# Designing a nanobody against a halobacterial transcriptional regulator

The target, a transcriptional regulator from Halobacteria or one domain of it: MDDELGDIRYIINSKYREYVILDLSEGISYPTKIKDNHDARLPNISRALTELQERDVVEVVADEHPGKLYALTDYGETLVERMYEEELF

The starting nanobody (VHH): QVQLQESGGGLVQPGGSLRLSCAASGTTYDLKYLGWYRQAPGKERELVASITKRGGASYAESVEGRFTISRDNVKNTLYLQMNSLKPEDTAMYYCRDFDTDSWGQGTQVTVSS

In silico complex, binder last:
């Protein structure tokens, strides 16, 4: 339970991890789309995706041209639901 | 194994609407990620819309605001409501289950005056 709060803090401590979570909370996305939606640089978005994947918050659901498609895991959706319910955004 | 079957395609005039359906059968108890793709002649297949089990939806820029993806988890059916259709929407439309990497056979949408 408190491990969730730790991961939520991890997300909000980086605007790039927040950007990733915001996009993926709306559905499957990919690095170029996330970067364009938030006027960010691709390496920062890619790094955030890797960081969140290491914590089992996001996962790759397909690897196709032009790149990898990502989605929230069940755990990631649990975190986002808690973030909305507790207004931790 | 999941089997997918699209329906609802057809010929429609510009500005018209169509609703595509994709019925899933087989081992459908955990269909987390579903999507609609399309492929026009001479082009690569492209993701048009996707939806998560909880209903989170994402769209290609070219269709955002005109198309709506939805799903019925009781019927295991995926839908694509297509409004304000344009000639450039002409394509074979496929549904995909990302979890098993399964594809339907496609349904043709033709937008022509």
């Amino acid at each position: 339970m408190d491990d969730e709060l730790g991961d939520i803090r991890y997300i909000i401590n980086s605007k790039y991890r927040e950007y990733v979570i915001l996009d993926l909370s709306e559905g499957i996305s990919y690095p170029t789309k996330i970067k364009d939606n938030h006027d960010a640089r691709l390496p920062n978005i890619s790094r955030a995706l890797t960081e969140l994947q290491e914590r089992d918050v996001v996962e790759v659901v397909a690897d196709e041209h032009p790149g990898k498609l990502y989605a929230l895991t069940d755990y990631g959706e649990t975190l986002v639901e808690r973030m909305y319910e507790e207004e931790l955004f | 194994q999941v089997q997918l079957q699209e329906s609802g395609g057809g010929l429609v005039q510009p500005g018209g609407s169509l609703r595509l359906s994709c019925a899933a059968s087989g081992t459908t108890y955990d269909l987390k990620y579903l999507g609609w793709y399309r492929q026009a002649p001479g082009k690569e297949r492209e993701l048009v819309a996707s939806i998560t089990k909880r209903g989170g939806a994402s769209y290609a820029e070219s269709v955002e605001g005109r198309f709506t993806i939805s799903r019925d988890n009781v019927k295991n059916t995926l839908y694509l409501q297509m409004n304000s259709l344009k000639p450039e929407d002409t394509a074979m439309y496929y549904c995909r289950d990302f979890d098993t990497d399964s594809w339907g056979q496609g349904t043709q949408v033709t937008v022509s005056s």

The nanobody sits across the target's loop at Gly27 and Ile28, strands bearing Glu59, Val61 and Glu64, and a helix bearing Glu77. Numbering is sequential along each chain, rather than by an antibody scheme. All structures and binding effects here come from computation, and none is measured. Each variant is compared with the parent sequence, the best design up to that point.

## 1. What does Gly56Asp do?

The variant scores below the parent sequence. Gly56, in CDR2, only grazes the target's Glu26 and Gly27. Aspartate rests against Glu26, plausibly bringing like charges together. Hydrogen bonds are also lost between the backbones of binder Ala57 and target Glu26, and between binder Glu44 and target His65.

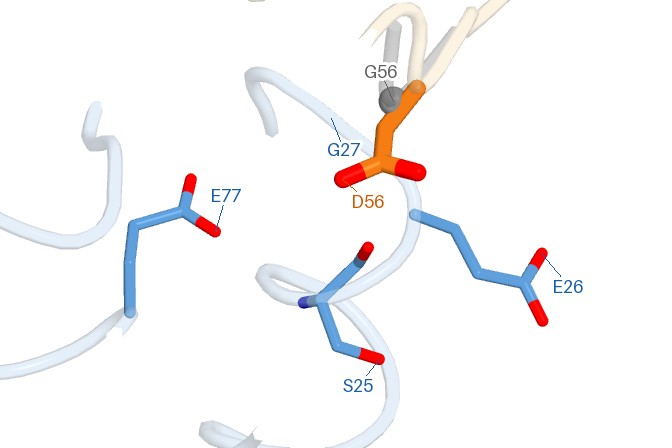
Gly56Asp near Ser25, Glu26, Gly27 and Glu77, with the old side chain gray, the new one orange and target residues blue. Throughout, dashed lines are the polar contacts of just the one model drawn; some don't hold up in repeat predictions, and the text doesn't count them.

## 2. How do Tyr33Glu, Arg54Leu and Phe98Ala fare together?

Predicted binding is far worse. In the parent, CDR1's Tyr33 lies against the target's Ile28, Val61 and Ala71 and hydrogen-bonds to Glu59 and the Leu72 backbone. CDR2's Arg54 forms a salt bridge with target Glu77, and CDR3's Phe98 covers target Ile28, Ala62 and Leu69. With both rings and the positive charge gone, the nanobody cannot be placed reliably, and the substitutions' effects cannot be separated.

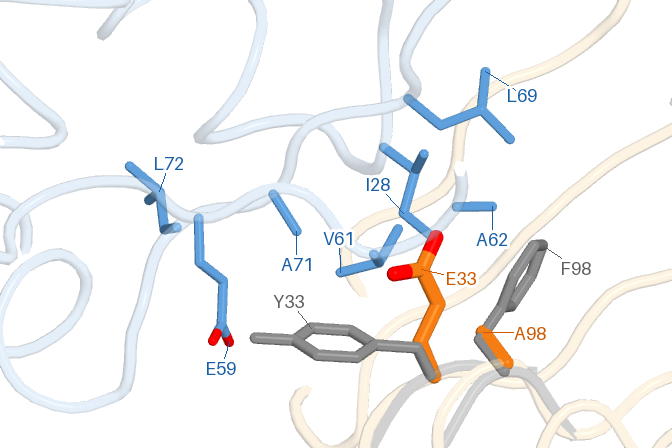
Tyr33Glu and Phe98Ala laid onto the earlier design's pose, near target Ile28, Glu59, Val61 and Leu69.

## 3. What happens with Gly56Phe?

This variant is predicted to bind worse. The ring reaches from CDR2 to the target's Glu77, while binder Ala57 loses its backbone hydrogen bond to Glu26. A nonpolar ring beside a carboxylate probably offers too little in return.

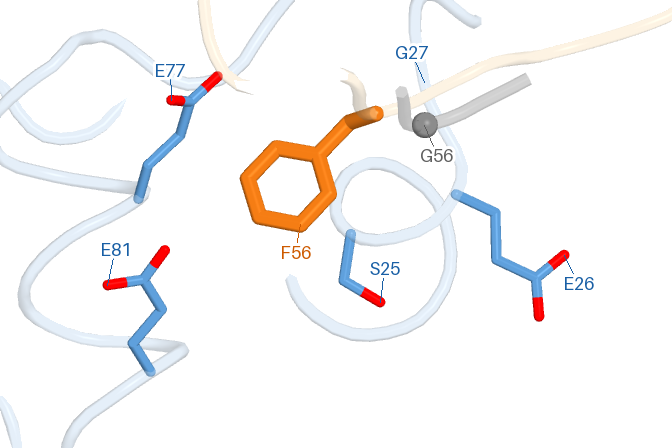
Gly56Phe near target Glu26, Gly27, Glu77 and Glu81.

## 4. What is the effect of Arg96Gly?

It scores far below the parent sequence. Arg96, in CDR3, forms a salt bridge with the target's Glu64, and glycine leaves the binding arrangement uncertain. The charge pair looks like an anchor, though glycine may also loosen the loop.

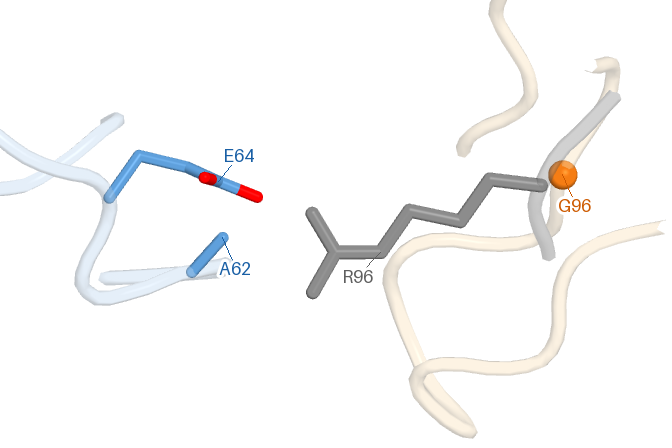
Arg96Gly near target Ala62 and Glu64.

## 5. How does Ser58Ala compare?

The two score about level, so the parent stays. CDR2's Ser58 sits against the target's Gly27 and hydrogen-bonds to Lys33 and the Ile28 backbone. Alanine merely brushes Ile28 and Lys33, and binder Glu44 loses its bond to His65. These hydrogen bonds apparently add little, perhaps because water can replace them.

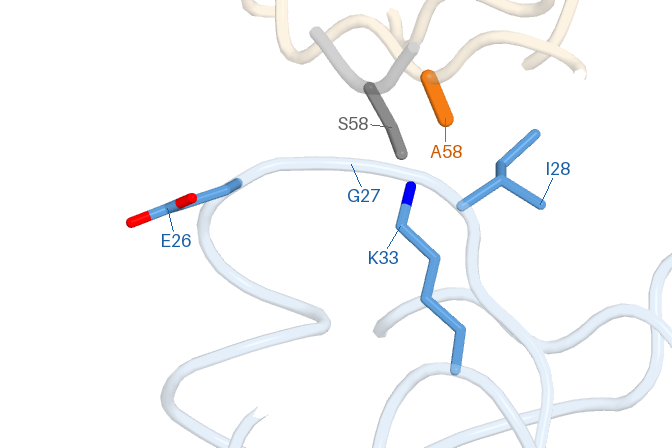
Ser58Ala near target Gly27, Ile28 and Lys33.

## 6. What about Ser58Trp?

Tryptophan is predicted to bind worse. It trades serine's hydrogen bonds for contact with the target's Ile28, Ser29 and Tyr30, and the Glu44 bond to target His65 again disappears. Since alanine gives up the same bonds harmlessly, the large ring may fit poorly in this arrangement.

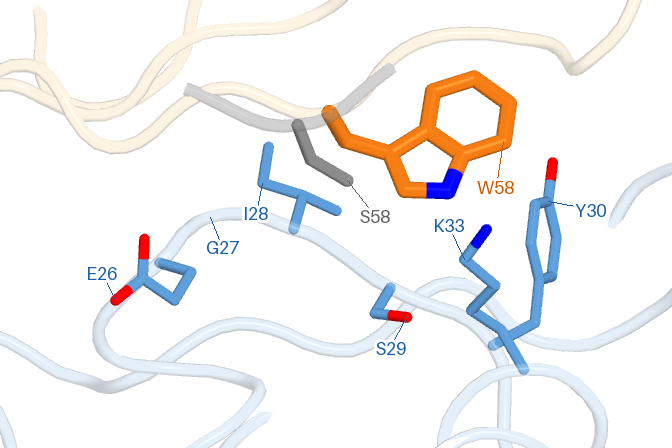
Ser58Trp near target Ile28, Ser29, Tyr30 and Lys33.

## 7. What follows from Lys32Asn and Ala57Tyr?

The pair scores far below the parent sequence. CDR1's Lys32 has only glancing contact with the target's Asp74, while CDR2's Ala57 bonds backbone to backbone with Glu26. The variant has no dependable modelled position. Lost charge attraction or crowding by tyrosine could be responsible.

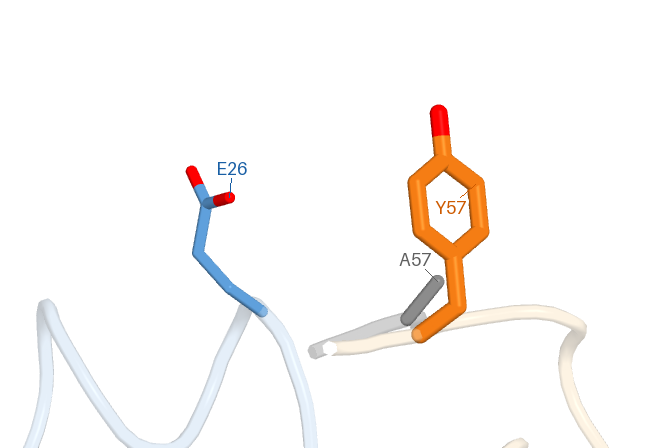
Ala57Tyr beside target Glu26.

## 8. How do Ser50Tyr and Phe98Glu perform?

Together they are predicted to bind far worse. CDR2's Ser50 and CDR3's Phe98 both contact the target's Ile28, and without them no clear binding mode emerges. Glutamate would put a charge on a hydrophobic patch and tyrosine might crowd it, but neither is tested alone.

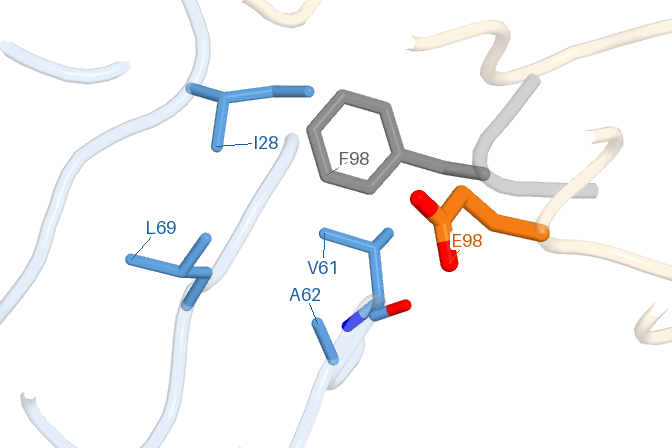
Phe98Glu near target Ile28, Val61, Ala62 and Leu69.

## 9. What comes of Gly56Gln with Arg96Ile?

The result falls far below the parent's score. Glutamine adds bulk near the target's Glu26, isoleucine cannot form the salt bridge to Glu64, and the placement becomes uncertain. This echoes Arg96Gly, although glutamine may contribute.

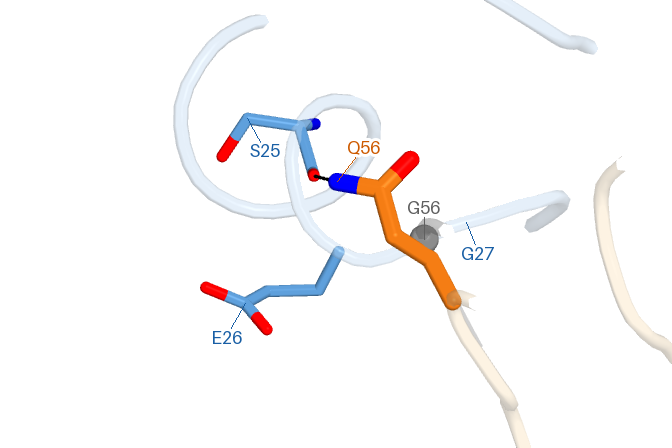
Gly56Gln near target Ser25, Glu26 and Gly27.

## 10. What do Arg54His and Gly56Arg do?

The variant scores above the parent sequence and replaces it. Within CDR2, the salt bridge to target Glu77 passes from position 54 to Arg56, which also lies along Ser25 and hydrogen-bonds to its backbone. His54 stays against Glu77 and adds a hydrogen bond to target Asp74.

These gains seem to outweigh the loss of the binder's Glu44 and Ala57 hydrogen bonds and Phe98's contact with target Ile28. Unlike aspartate or phenylalanine, arginine at 56 complements the acidic surface, but the credit belongs to the pair.

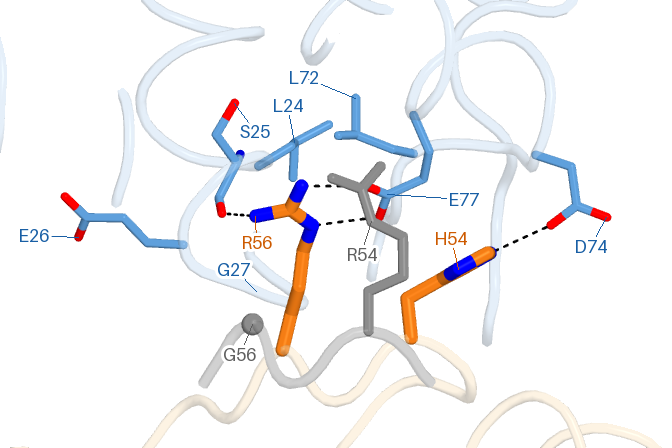
Gly56Arg and Arg54His near target Ser25, Asp74 and Glu77.

## 11. How do Lys53Arg, Arg56Gly and Thr100Ser fare?

They are predicted to bind worse. In CDR2, position 53 loses its salt bridge to target Asp74, and glycine gives up Arg56's hold on Ser25 and Glu77. Binder His54 switches its hydrogen bond from Asp74 to Glu77. Position 100, in CDR3, makes no lasting contact either way, so the lost charge pairs are the likelier cause.

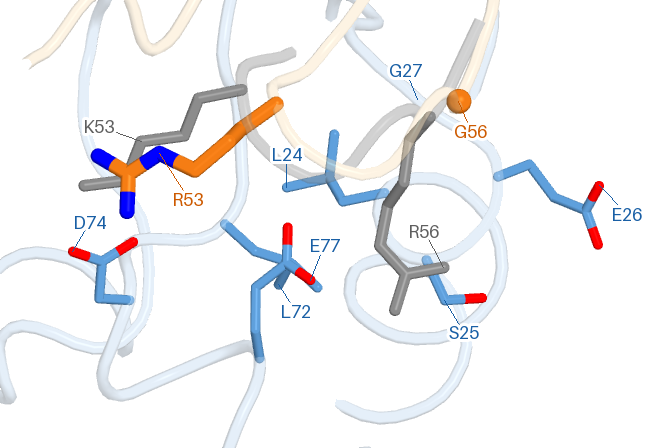
Arg56Gly and Lys53Arg near target Ser25, Asp74 and Glu77.

## 12. What is the effect of Ser50Ile?

The score is essentially unchanged, and the parent is kept. Isoleucine meets the target's Ile28, as serine does. Binder Lys32 gains a salt bridge to target Glu59, and binder Ser58 settles against Ile28 but releases target Lys33. The binder's Tyr33 and Phe98 lose contact with Ile28 and Leu69 respectively, so gains and losses may cancel.

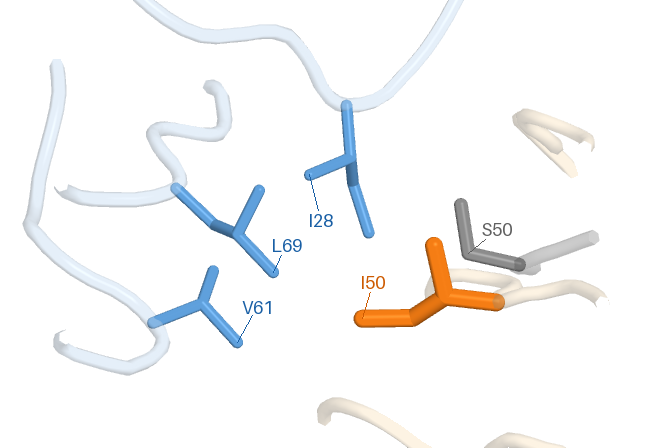
Ser50Ile near target Ile28, Val61 and Leu69.

## 13. What happens with Ser58Phe?

Predicted binding is far worse. The ring replaces serine's hydrogen bonds with contact along the target's Gly27 to Tyr30 and Lys33. Binder Tyr33 no longer rests against target Glu59, and binder His54 loses its bond to Asp74. As with tryptophan, a ring in this setting may disturb the wider fit.

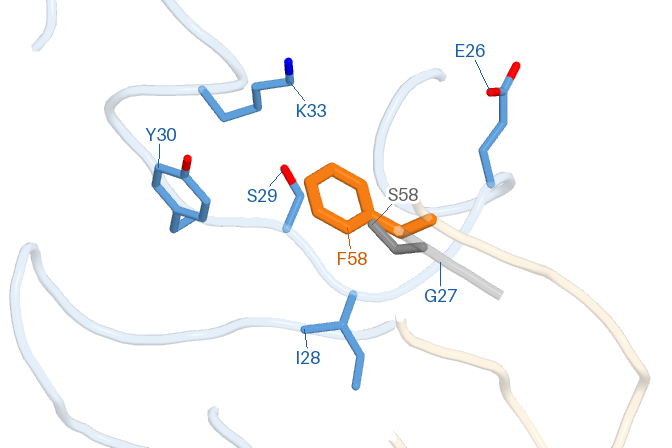
Ser58Phe near target Gly27, Ile28, Tyr30 and Lys33.

## 14. How does His54Gln compare?

Glutamine is predicted to bind better, and this variant becomes the parent sequence. The CDR2 side chain remains against the target's Glu77 but loses the hydrogen bond to Asp74. The contacts do not explain the gain.

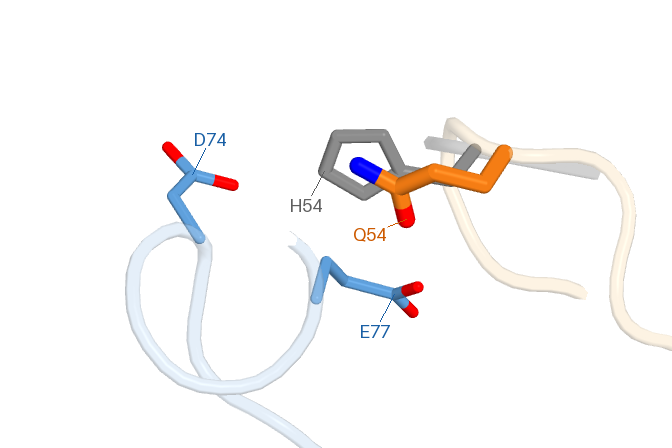
His54Gln near target Asp74 and Glu77.

## 15. What do Tyr29Asp, Gln54Arg and Arg56Gly do?

This combination scores below the parent. Position 29, in CDR1, has no consistent target contact before or after. Arg54 still lies against target Glu77 but pairs with Glu81, while Arg56's bonds to Ser25 and Glu77 vanish. The binder's Ala57 and Tyr59 regain backbone hydrogen bonds to target Glu26 and Lys33. The result suggests that 56 is the better place for arginine, without isolating it.

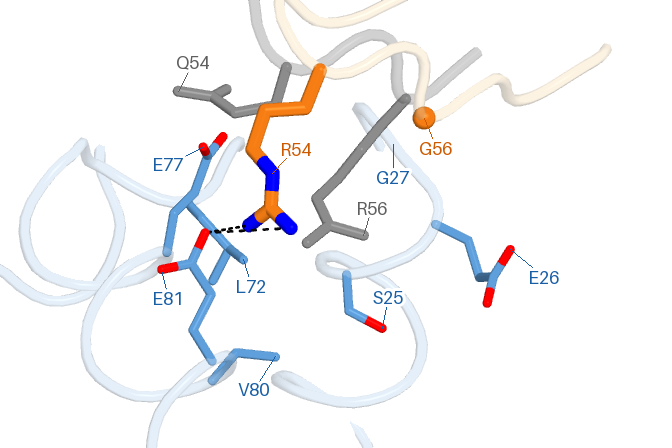
Arg56Gly and Gln54Arg near target Ser25, Glu77 and Glu81.

## 16. What follows from Lys53Arg, Ala57Lys and Tyr59Trp?

These CDR2 substitutions are predicted to bind worse. Arg53 forms a salt bridge to target Asp74 that lysine lacks in this parent, and binder Gln54 hydrogen-bonds there too. Lys57 turns a faint contact with target Glu26 into a backbone hydrogen bond, while Trp59, like tyrosine, only skims target Lys33. These added bonds leave the decline unexplained.

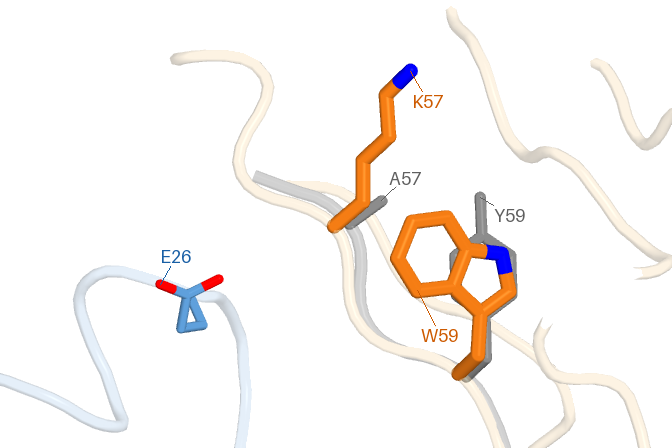
Ala57Lys and Tyr59Trp, with target Glu26 drawn.

## 17. How do Ser50Ile, Gln54His and Ser58Phe perform?

The variant scores above the parent sequence and is carried forward. The nanobody shifts on the target. Ile50 extends serine's contact with target Ile28 to Val61, and Phe58 exchanges serine's hydrogen bonds for a largely hydrophobic seat among Ile28, Tyr30, Pro66 and Leu69. His54 again hydrogen-bonds to target Asp74, and binder Ala57 pairs with the Ile28 backbone.

Binder Tyr33 loses its contacts with target Ile28 and Leu72. Arg56 gains contact with target Gly27 and lies less closely against Glu77, though their salt bridge remains.

This sequence differs from variant 13 only by Ile50, and from variant 12 only by Phe58. The two therefore appear to cooperate, perhaps because isoleucine favors a position in which the ring fits.

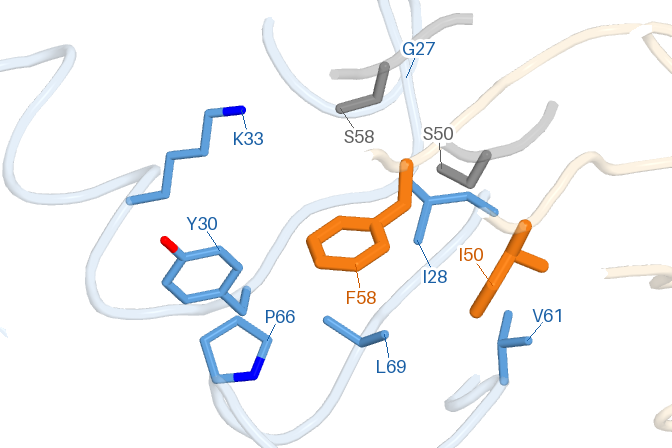
Ser58Phe and Ser50Ile near target Ile28, Tyr30, Val61, Pro66 and Leu69.

## What does this target want from a binder?

Variant 17 is the best overall, with a confidently modelled interface and far better predicted binding than the start. It carries Ser50Ile, Arg54His, Gly56Arg and Ser58Phe.

Its sequence is: QVQLQESGGGLVQPGGSLRLSCAASGTTYDLKYLGWYRQAPGKERELVAIITKHGRAFYAESVEGRFTISRDNVKNTLYLQMNSLKPEDTAMYYCRDFDTDSWGQGTQVTVSS

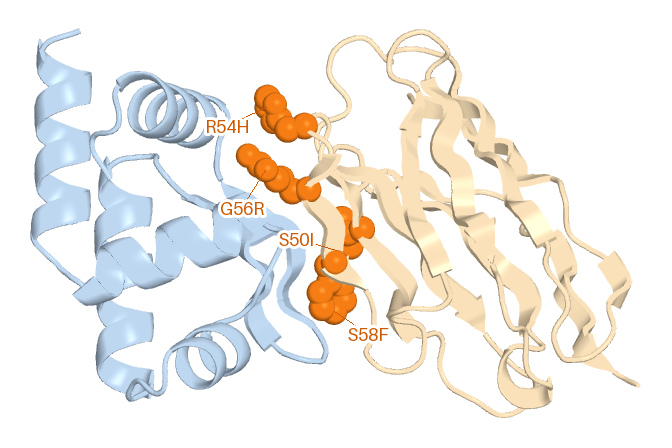
The final complex, with the target pale blue, the binder pale orange and side chains that differ from the start as orange spheres.

The predictions favor hydrophobic cover over the target's Ile28, Val61 and their neighbors, supplied by the binder's Ile50 and Phe58 together. Binder Tyr33 and Phe98 add rings against the strands, though they are changed only alongside other substitutions.

Around this patch, the predictions favor positive side chains facing the target's acids: Arg96 with Glu64, Arg56 with Glu77, Lys53 with Asp74 and Lys32 with Glu59. Arg96 has the clearest individual support. The binder's Tyr33 and framework Tyr37 add hydrogen bonds to target Glu59 and Glu64, and with Arg56 present, position 54 suits polar histidine or glutamine.

The predictions argue against removing Arg96, placing aspartate or phenylalanine at 56, and putting a large ring at 58 while position 50 remains serine.